The target is the bacterial transcriptional activator HlyU.

Target sequence: MFSKLKNLFNNNSSTVGASHYKDFQIVPTPRKSSGAYTTEGKIFKEIAGVKMSAYFIRTDTFSKKDDAIECIERKARVIIDENGEKIFDKDWL

Starting minibinder sequence: QSEEEAEAAALAAIASATTEEEAEAEFDKARDTALTRQSTLGVSPDTTQRRLYRYYRYYKRYRRLL

The predicted pose of the binder on its target:
Amino acid sequence: MFSKLKNLFNNNSSTVGASHYKDFQIVPTPRKSSGAYTTEGKIFKEIAGVKMSAYFIRTDTFSKKDDAIECIERKARVIIDENGEKIFDKDWL
Amino acid sequence: QSEEEAEAAALAAIASATTEEEAEAEFDKARDTALTRQSTLGVSPDTTQRRLYRYYRYYKRYRRLL
Repeated sequence: MFSKLKNLFNNNSSTVGASHYKDFQIVPTPRKSSGAYTTEGKIFKEIAGVKMSAYFIRTDTFSKKDDAIECIERKARVIIDENGEKIFDKDWL
Repeated sequence: QSEEEAEAAALAAIASATTEEEAEAEFDKARDTALTRQSTLGVSPDTTQRRLYRYYRYYKRYRRLL
């Protein structure tokens, strides 16, 4: 049984949901809620050897997952532009 | 009147959690409930955003060790 092949397929799919912006990594994490996808995501950056992470959510929802992902990435870029590394010091984005 | 009670119940559930896993589960429930109330009961986006903020602050205190 070649479980290794399934891991390769899973690994290929796991790289689709991440993008990079100004040395930050944006990972959309939409969830289906009440028949629509949420605009949730995580932002990562390595600072002084430590991988920092921050979560954000907005109230917009979309019927199509891809539309939610595009919105999440756009919102994340605005958050990064407005705050830079200070996003990791905030309780809320 | 149920909006304020729903918010208070969600905060109490998150605050009563004794593990990070329990707190995360309660936050997930609170988030889903808030978004559902926005879509089905017409709760404003501004009110929904403030609730999500409060729920996340309560949940995040269990993650300060991370």

The structures and binding effects described here, however plausible, all come from computation and have not been measured.

The first mutant, D28Q, is predicted to bind about as well as the starting design. On helix 2 of the binder, D28 forms a salt bridge with target R31, whereas the neutral glutamine only grazes that arginine. The charge pair therefore seems dispensable in this setting. The starting design remains the reference, the best design so far, on which each new mutant is built.

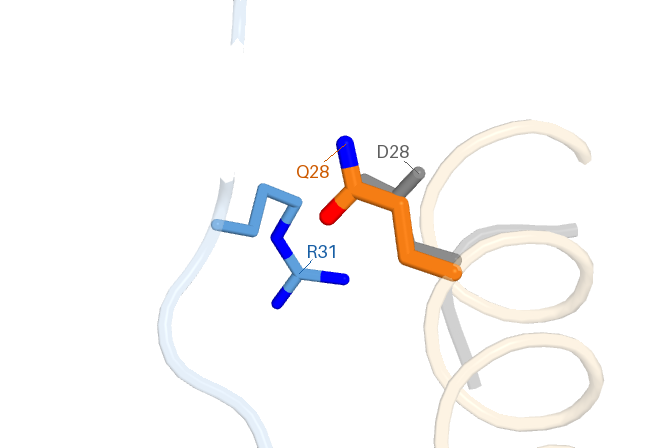
D28Q beside target R31, with the old side chain in gray, the new one in orange and the target residue in blue. Only one of the repeated predictions is pictured each time, with dashes for its possible hydrogen bonds; some don't hold up in repeat predictions, and the text doesn't count them.

The double mutant P45E/T48Y is disfavored by the calculation and is set aside. Both positions lie on helix 3, where P45 brushes target T59 and T48 packs against it. The mutant cannot be placed reliably on the target, so its contacts are unknown. A tyrosine may be too large for the space that threonine fills, or replacing proline with a charged residue may disturb the nearby structure, but the two effects cannot be separated.

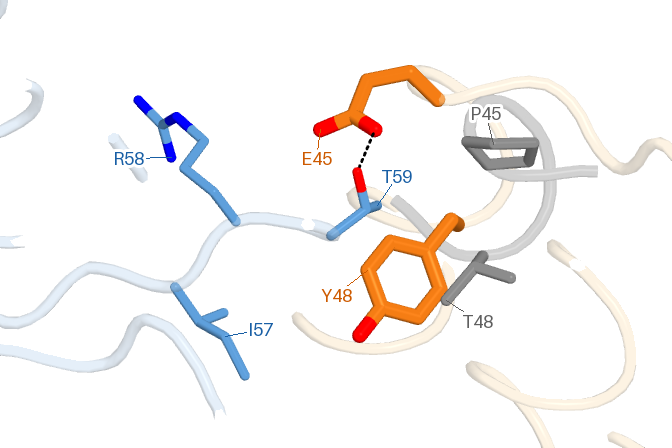
P45E/T48Y with target I57, R58 and T59.

T19S leaves predicted binding essentially unchanged, and the reference stands. The position lies in a binder loop, and neither threonine nor serine keeps a steady contact with the target, which probably explains why the lost methyl group matters so little.

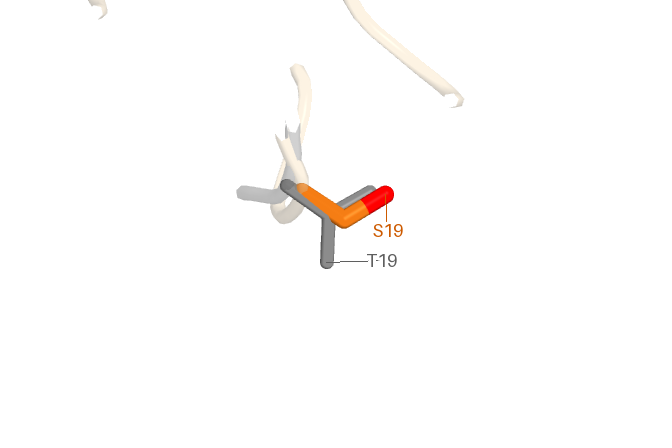
T19S, with the old binder laid onto the new pose and no target residue close enough to draw.

D32S/T40I, on helix 2, is a poorer predicted binder and is not kept. In the reference, D32 only skims target S33, and T40 has no lasting contact with the target. The mutant yields no trustworthy model of the complex. Such sparse contacts do not explain the loss, and neither mutation can be singled out.

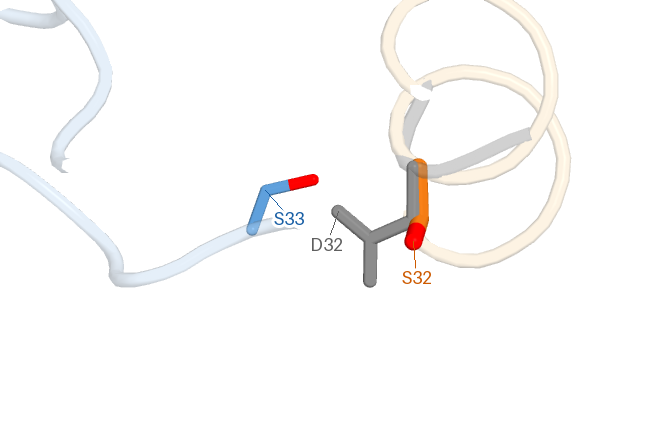
D32S near target S33, with the mutant laid onto the earlier design's pose.

R31E, a charge reversal on helix 2, is disfavored by the calculation, and the reference is retained. Binder R31 forms a salt bridge with target E40 and packs against target E40, I57 and R31, the last of which brings two positive charges close together. With glutamate here, the binder has no dependable placement. Although an acid might have paired with the target's arginine, it would also face E40, and the likely inference is that turning this attraction into repulsion costs more than it gains.

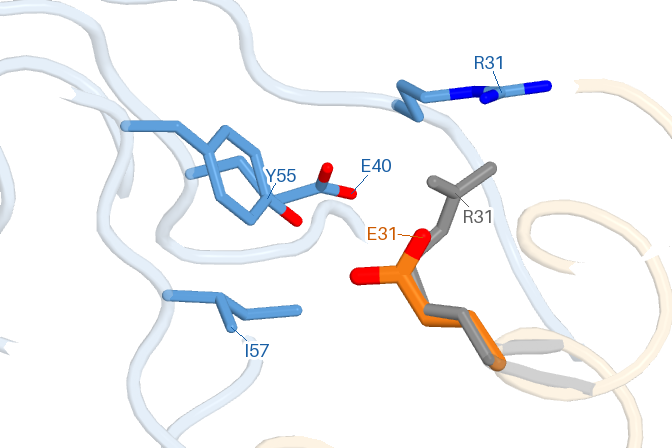
Binder R31E among target R31, E40, Y55 and I57, with the mutant laid onto the earlier design's pose.

R57H, on helix 3, is neither favored nor disfavored by the calculation. The arginine's salt bridge with target D91 gives way to a glancing contact from the shorter, largely neutral histidine, and binder Q49 stops packing against target W92. Neither interaction appears essential, but the mutation offers no advantage and is not carried forward.

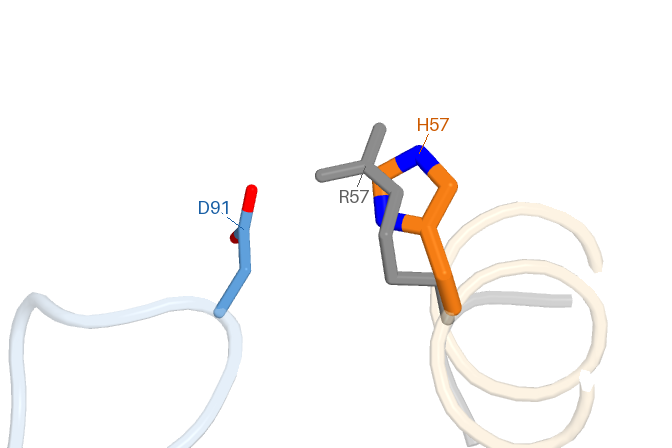
R57H beside target D91.

With T36S, predicted binding stays about level and the reference is unchanged. T36, on helix 2, makes a hydrogen bond with S34 in a target loop. Serine retains a hydroxyl group but only brushes target S33 and S34. The bond seems to contribute little, as is common where water can supply an alternative partner.

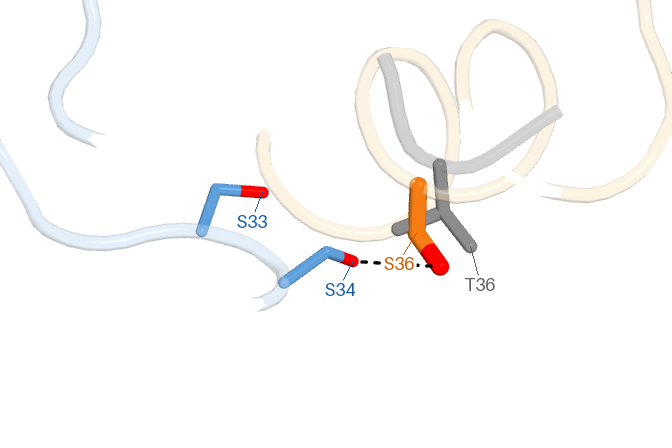
T36S with target S33 and S34.

T36L/K60E is a comparable predicted binder to the reference and does not replace it. The mutations remove the hydrogen bonds from T36 to target S34 and from K60, on helix 3, to the backbone of target K90, and neither new side chain settles against the target. The binder also shifts. Its Y53 gains a hydrogen bond to the backbone of target I57 and packs against target L93, while its Q49 loses packing with target W92 and its R57 loses the salt bridge with target D91. The new contacts may offset the lost ones.

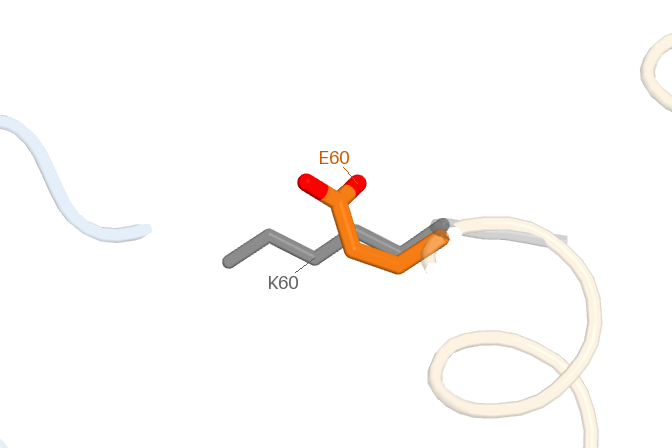
K60E, with the old binder laid onto the new pose and no target residue near enough to show.

K29R makes no real difference to the calculation and is not adopted. This exchange on helix 2 preserves the positive charge, and neither side chain engages the target consistently, so there is little at the interface for it to alter.

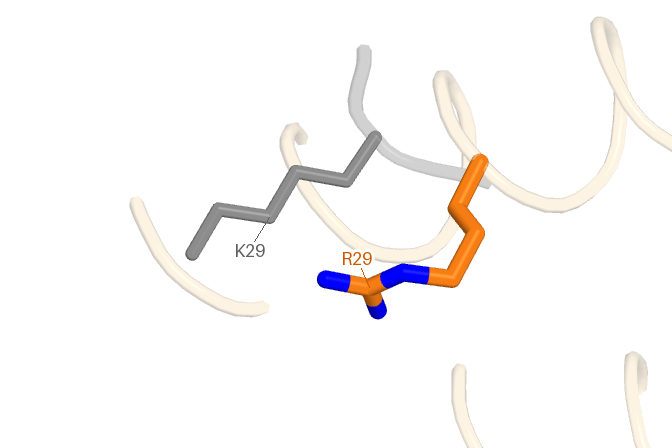
K29R, with no target residue close enough to draw.

A34N/K60R is disfavored by the calculation and is dropped. In the reference, A34 on helix 2 makes no steady target contact, while K60 donates a hydrogen bond to the backbone of target K90. No reliable bound arrangement emerges for the mutant. Asparagine is larger than alanine and less suited to a helix, so it could unsettle the binder itself, although this pair alone cannot show which mutation is responsible.

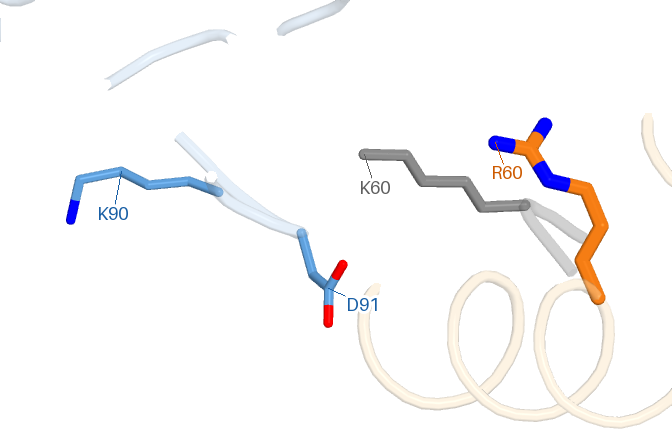
K60R near target K90 and D91, with the double mutant laid onto the earlier design's pose.

K60R on its own makes no appreciable difference to predicted binding, so the reference stays. The arginine only grazes target K90 and D91, the backbone hydrogen bond is gone, and binder R57 loses its salt bridge with D91. Because these losses are tolerated, the decline of the preceding mutant points to A34N, either alone or in combination with K60R.

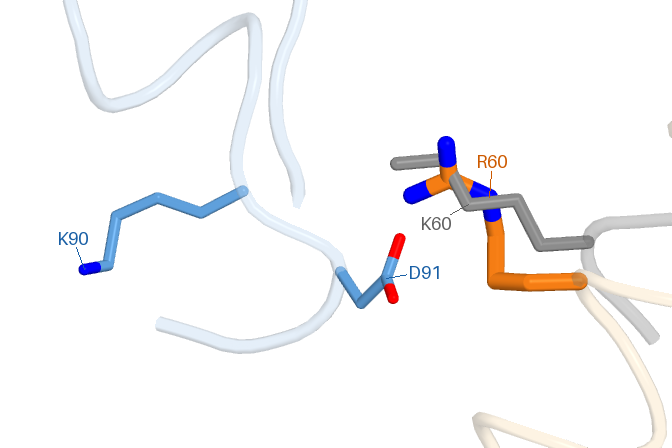
K60R with target K90 and D91.

P45L/Y56I, on helix 3, is a poorer predicted binder, and the reference remains in place. Binder P45 makes only light contact with target T59, but binder Y56 lies against two aromatic residues of the target, Y55 and W92. The mutant's position on the target is too uncertain for its contacts to be read. A shorter, branched isoleucine may be unable to span both rings as tyrosine does. However, this mutant shares the loss of proline with P45E/T48Y, so the change at position 45 could equally be responsible.

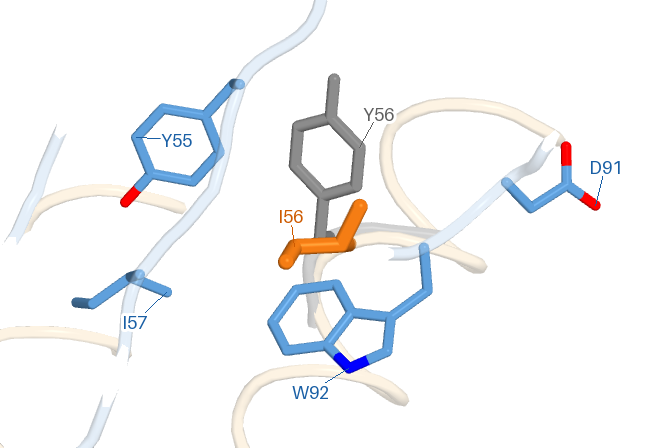
Y56I near target Y55, I57, D91 and W92, with the double mutant laid onto the earlier design's pose.

R31K is strongly favored by the calculation and becomes the new reference. Lysine preserves the salt bridge with target E40 and the packing against E40 and I57, and it adds a hydrogen bond to target Y55. It remains near the positive charge of target R31 but no longer packs against that residue. Elsewhere, binder D28 now rests against target R31 and binder L35 against target T61, while binder Q49 loses its packing with target W92 and binder R57 its salt bridge with target D91. Taken with R31E, the result suggests that the site suits a positive charge, and that lysine's compact ammonium group fits among these neighbors better than arginine's broad guanidinium group.

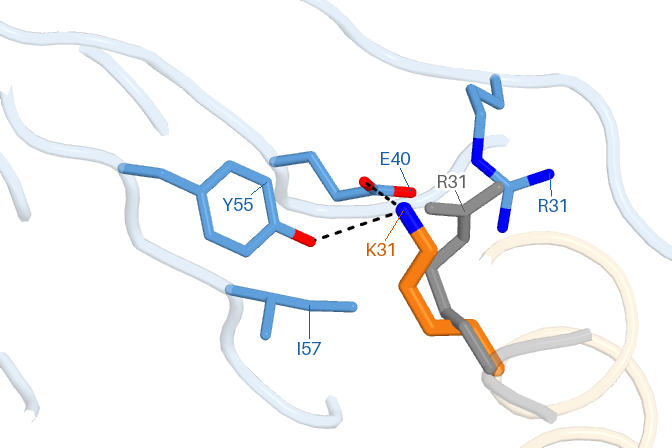
Binder R31K among target R31, E40, Y55 and I57.

Q38N, made on the R31K reference, is a far poorer predicted binder and is discarded. From helix 2, Q38 forms a hydrogen bond with the backbone of target T59. Asparagine carries the same amide on a chain one methylene group shorter, and it only skims that residue. Binder L35 also loses its packing with target T61, and binder T36 its hydrogen bond to target S34. New packing of binder Q49 against target R58 and of binder Y53 against target D91 does not make up the difference. Reach seems to be decisive here, probably because a backbone partner has little freedom to move toward a shorter side chain.

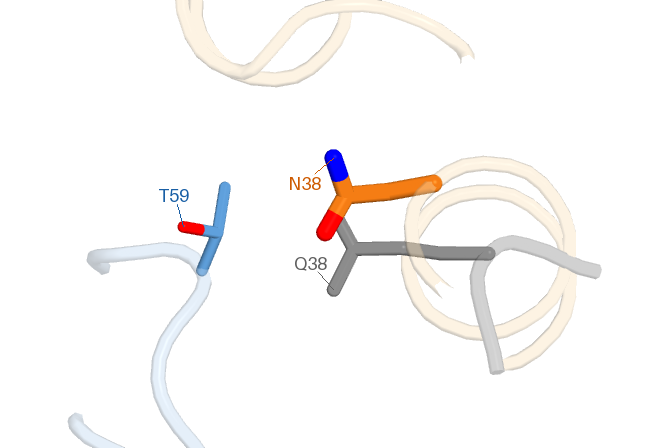
Q38N beside target T59.

Y53A, on helix 3, is a better predicted binder and joins R31K in the reference. Both tyrosine and alanine pack against target W92, so the large ring is not needed for that contact, and in the mutant binder Q49 regains its own packing with W92. The smaller side chain may let the helix settle more comfortably against the tryptophan, and alanine's strong preference for helices could also contribute.

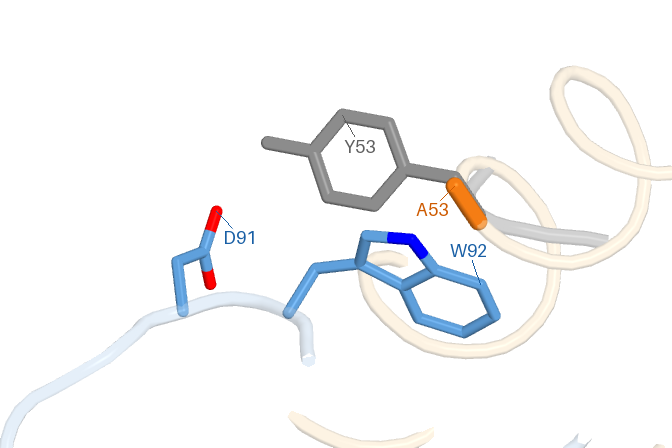
Y53A with target D91 and W92.

L52F/Y62R is favored by the calculation over the R31K/Y53A reference, and both mutations are kept. On helix 3, L52 packs against target I57 and W92, and phenylalanine retains these contacts while extending to target T59. Binder position 62 has no steady target contact as either tyrosine or arginine. The gain comes even though binder D28 now sits near the like charge of target E40, binder K31 loses its packing with E40, and binder Q49 again loses its packing with target W92. Broader coverage by the phenyl ring is a plausible explanation, but the mutations are not tested separately, and an indirect effect of Y62R remains possible.

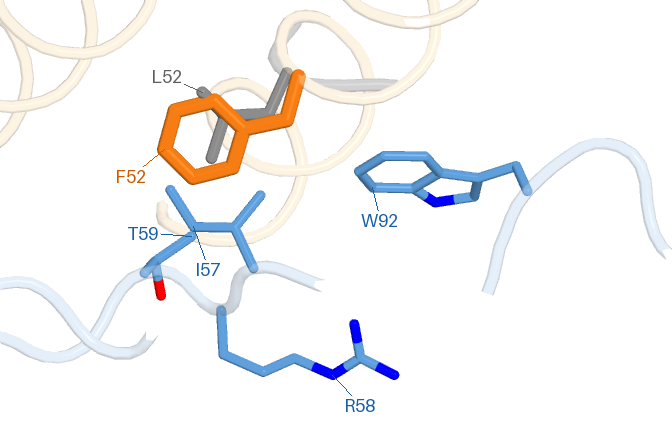
L52F with target I57, R58, T59 and W92.

The best design overall is R31K/L52F/Y53A/Y62R. It is a far better predicted binder than the starting design, and its interface is modelled with confidence.

Final minibinder sequence: QSEEEAEAAALAAIASATTEEEAEAEFDKAKDTALTRQSTLGVSPDTTQRRFARYYRYYKRRRRLL

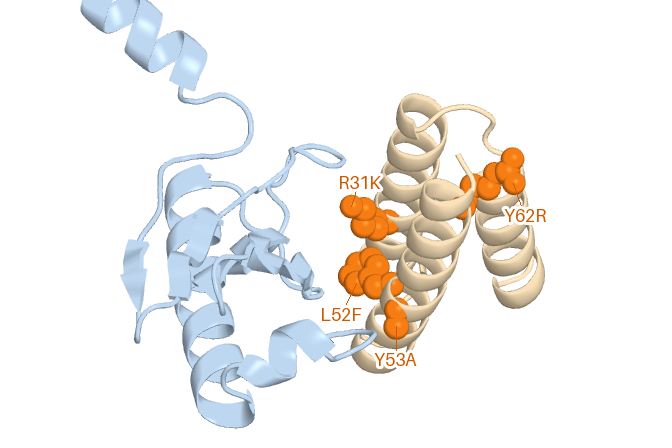
The whole final complex, with the target in pale blue, the binder in pale orange and the side chains of R31K/L52F/Y53A/Y62R as orange spheres.

The predictions favor a binder whose helices 2 and 3 cover the target's strand residues E40, Y55 and I57 together with its loop residues T59 and W92. The clearest preferences lie on helix 2. Binder position 31 is best served by lysine, which pairs with target E40 and forms a hydrogen bond with target Y55, and position 38 by glutamine, which is long enough to reach the backbone of target T59. On helix 3, a small alanine at position 53 is preferred to tyrosine against target W92. The favored design also lays F27, F52 and Y56 across the hydrophobic surface formed by target Y55, I57 and W92, rests L35 and T48 against target T59, and bonds Q49 to the backbone of target I57, although no mutant isolates these contributions.

The polar contacts from binder positions 28, 36, 57 and 60 appear more forgiving, at least in the starting design. The calculation argues most directly against an acid at binder position 31 and a shortened amide at position 38. With less certainty, since the evidence comes from double mutants, it also discourages asparagine at position 34, the pair D32S/T40I, and replacing P45 while enlarging T48 or removing the ring of Y56.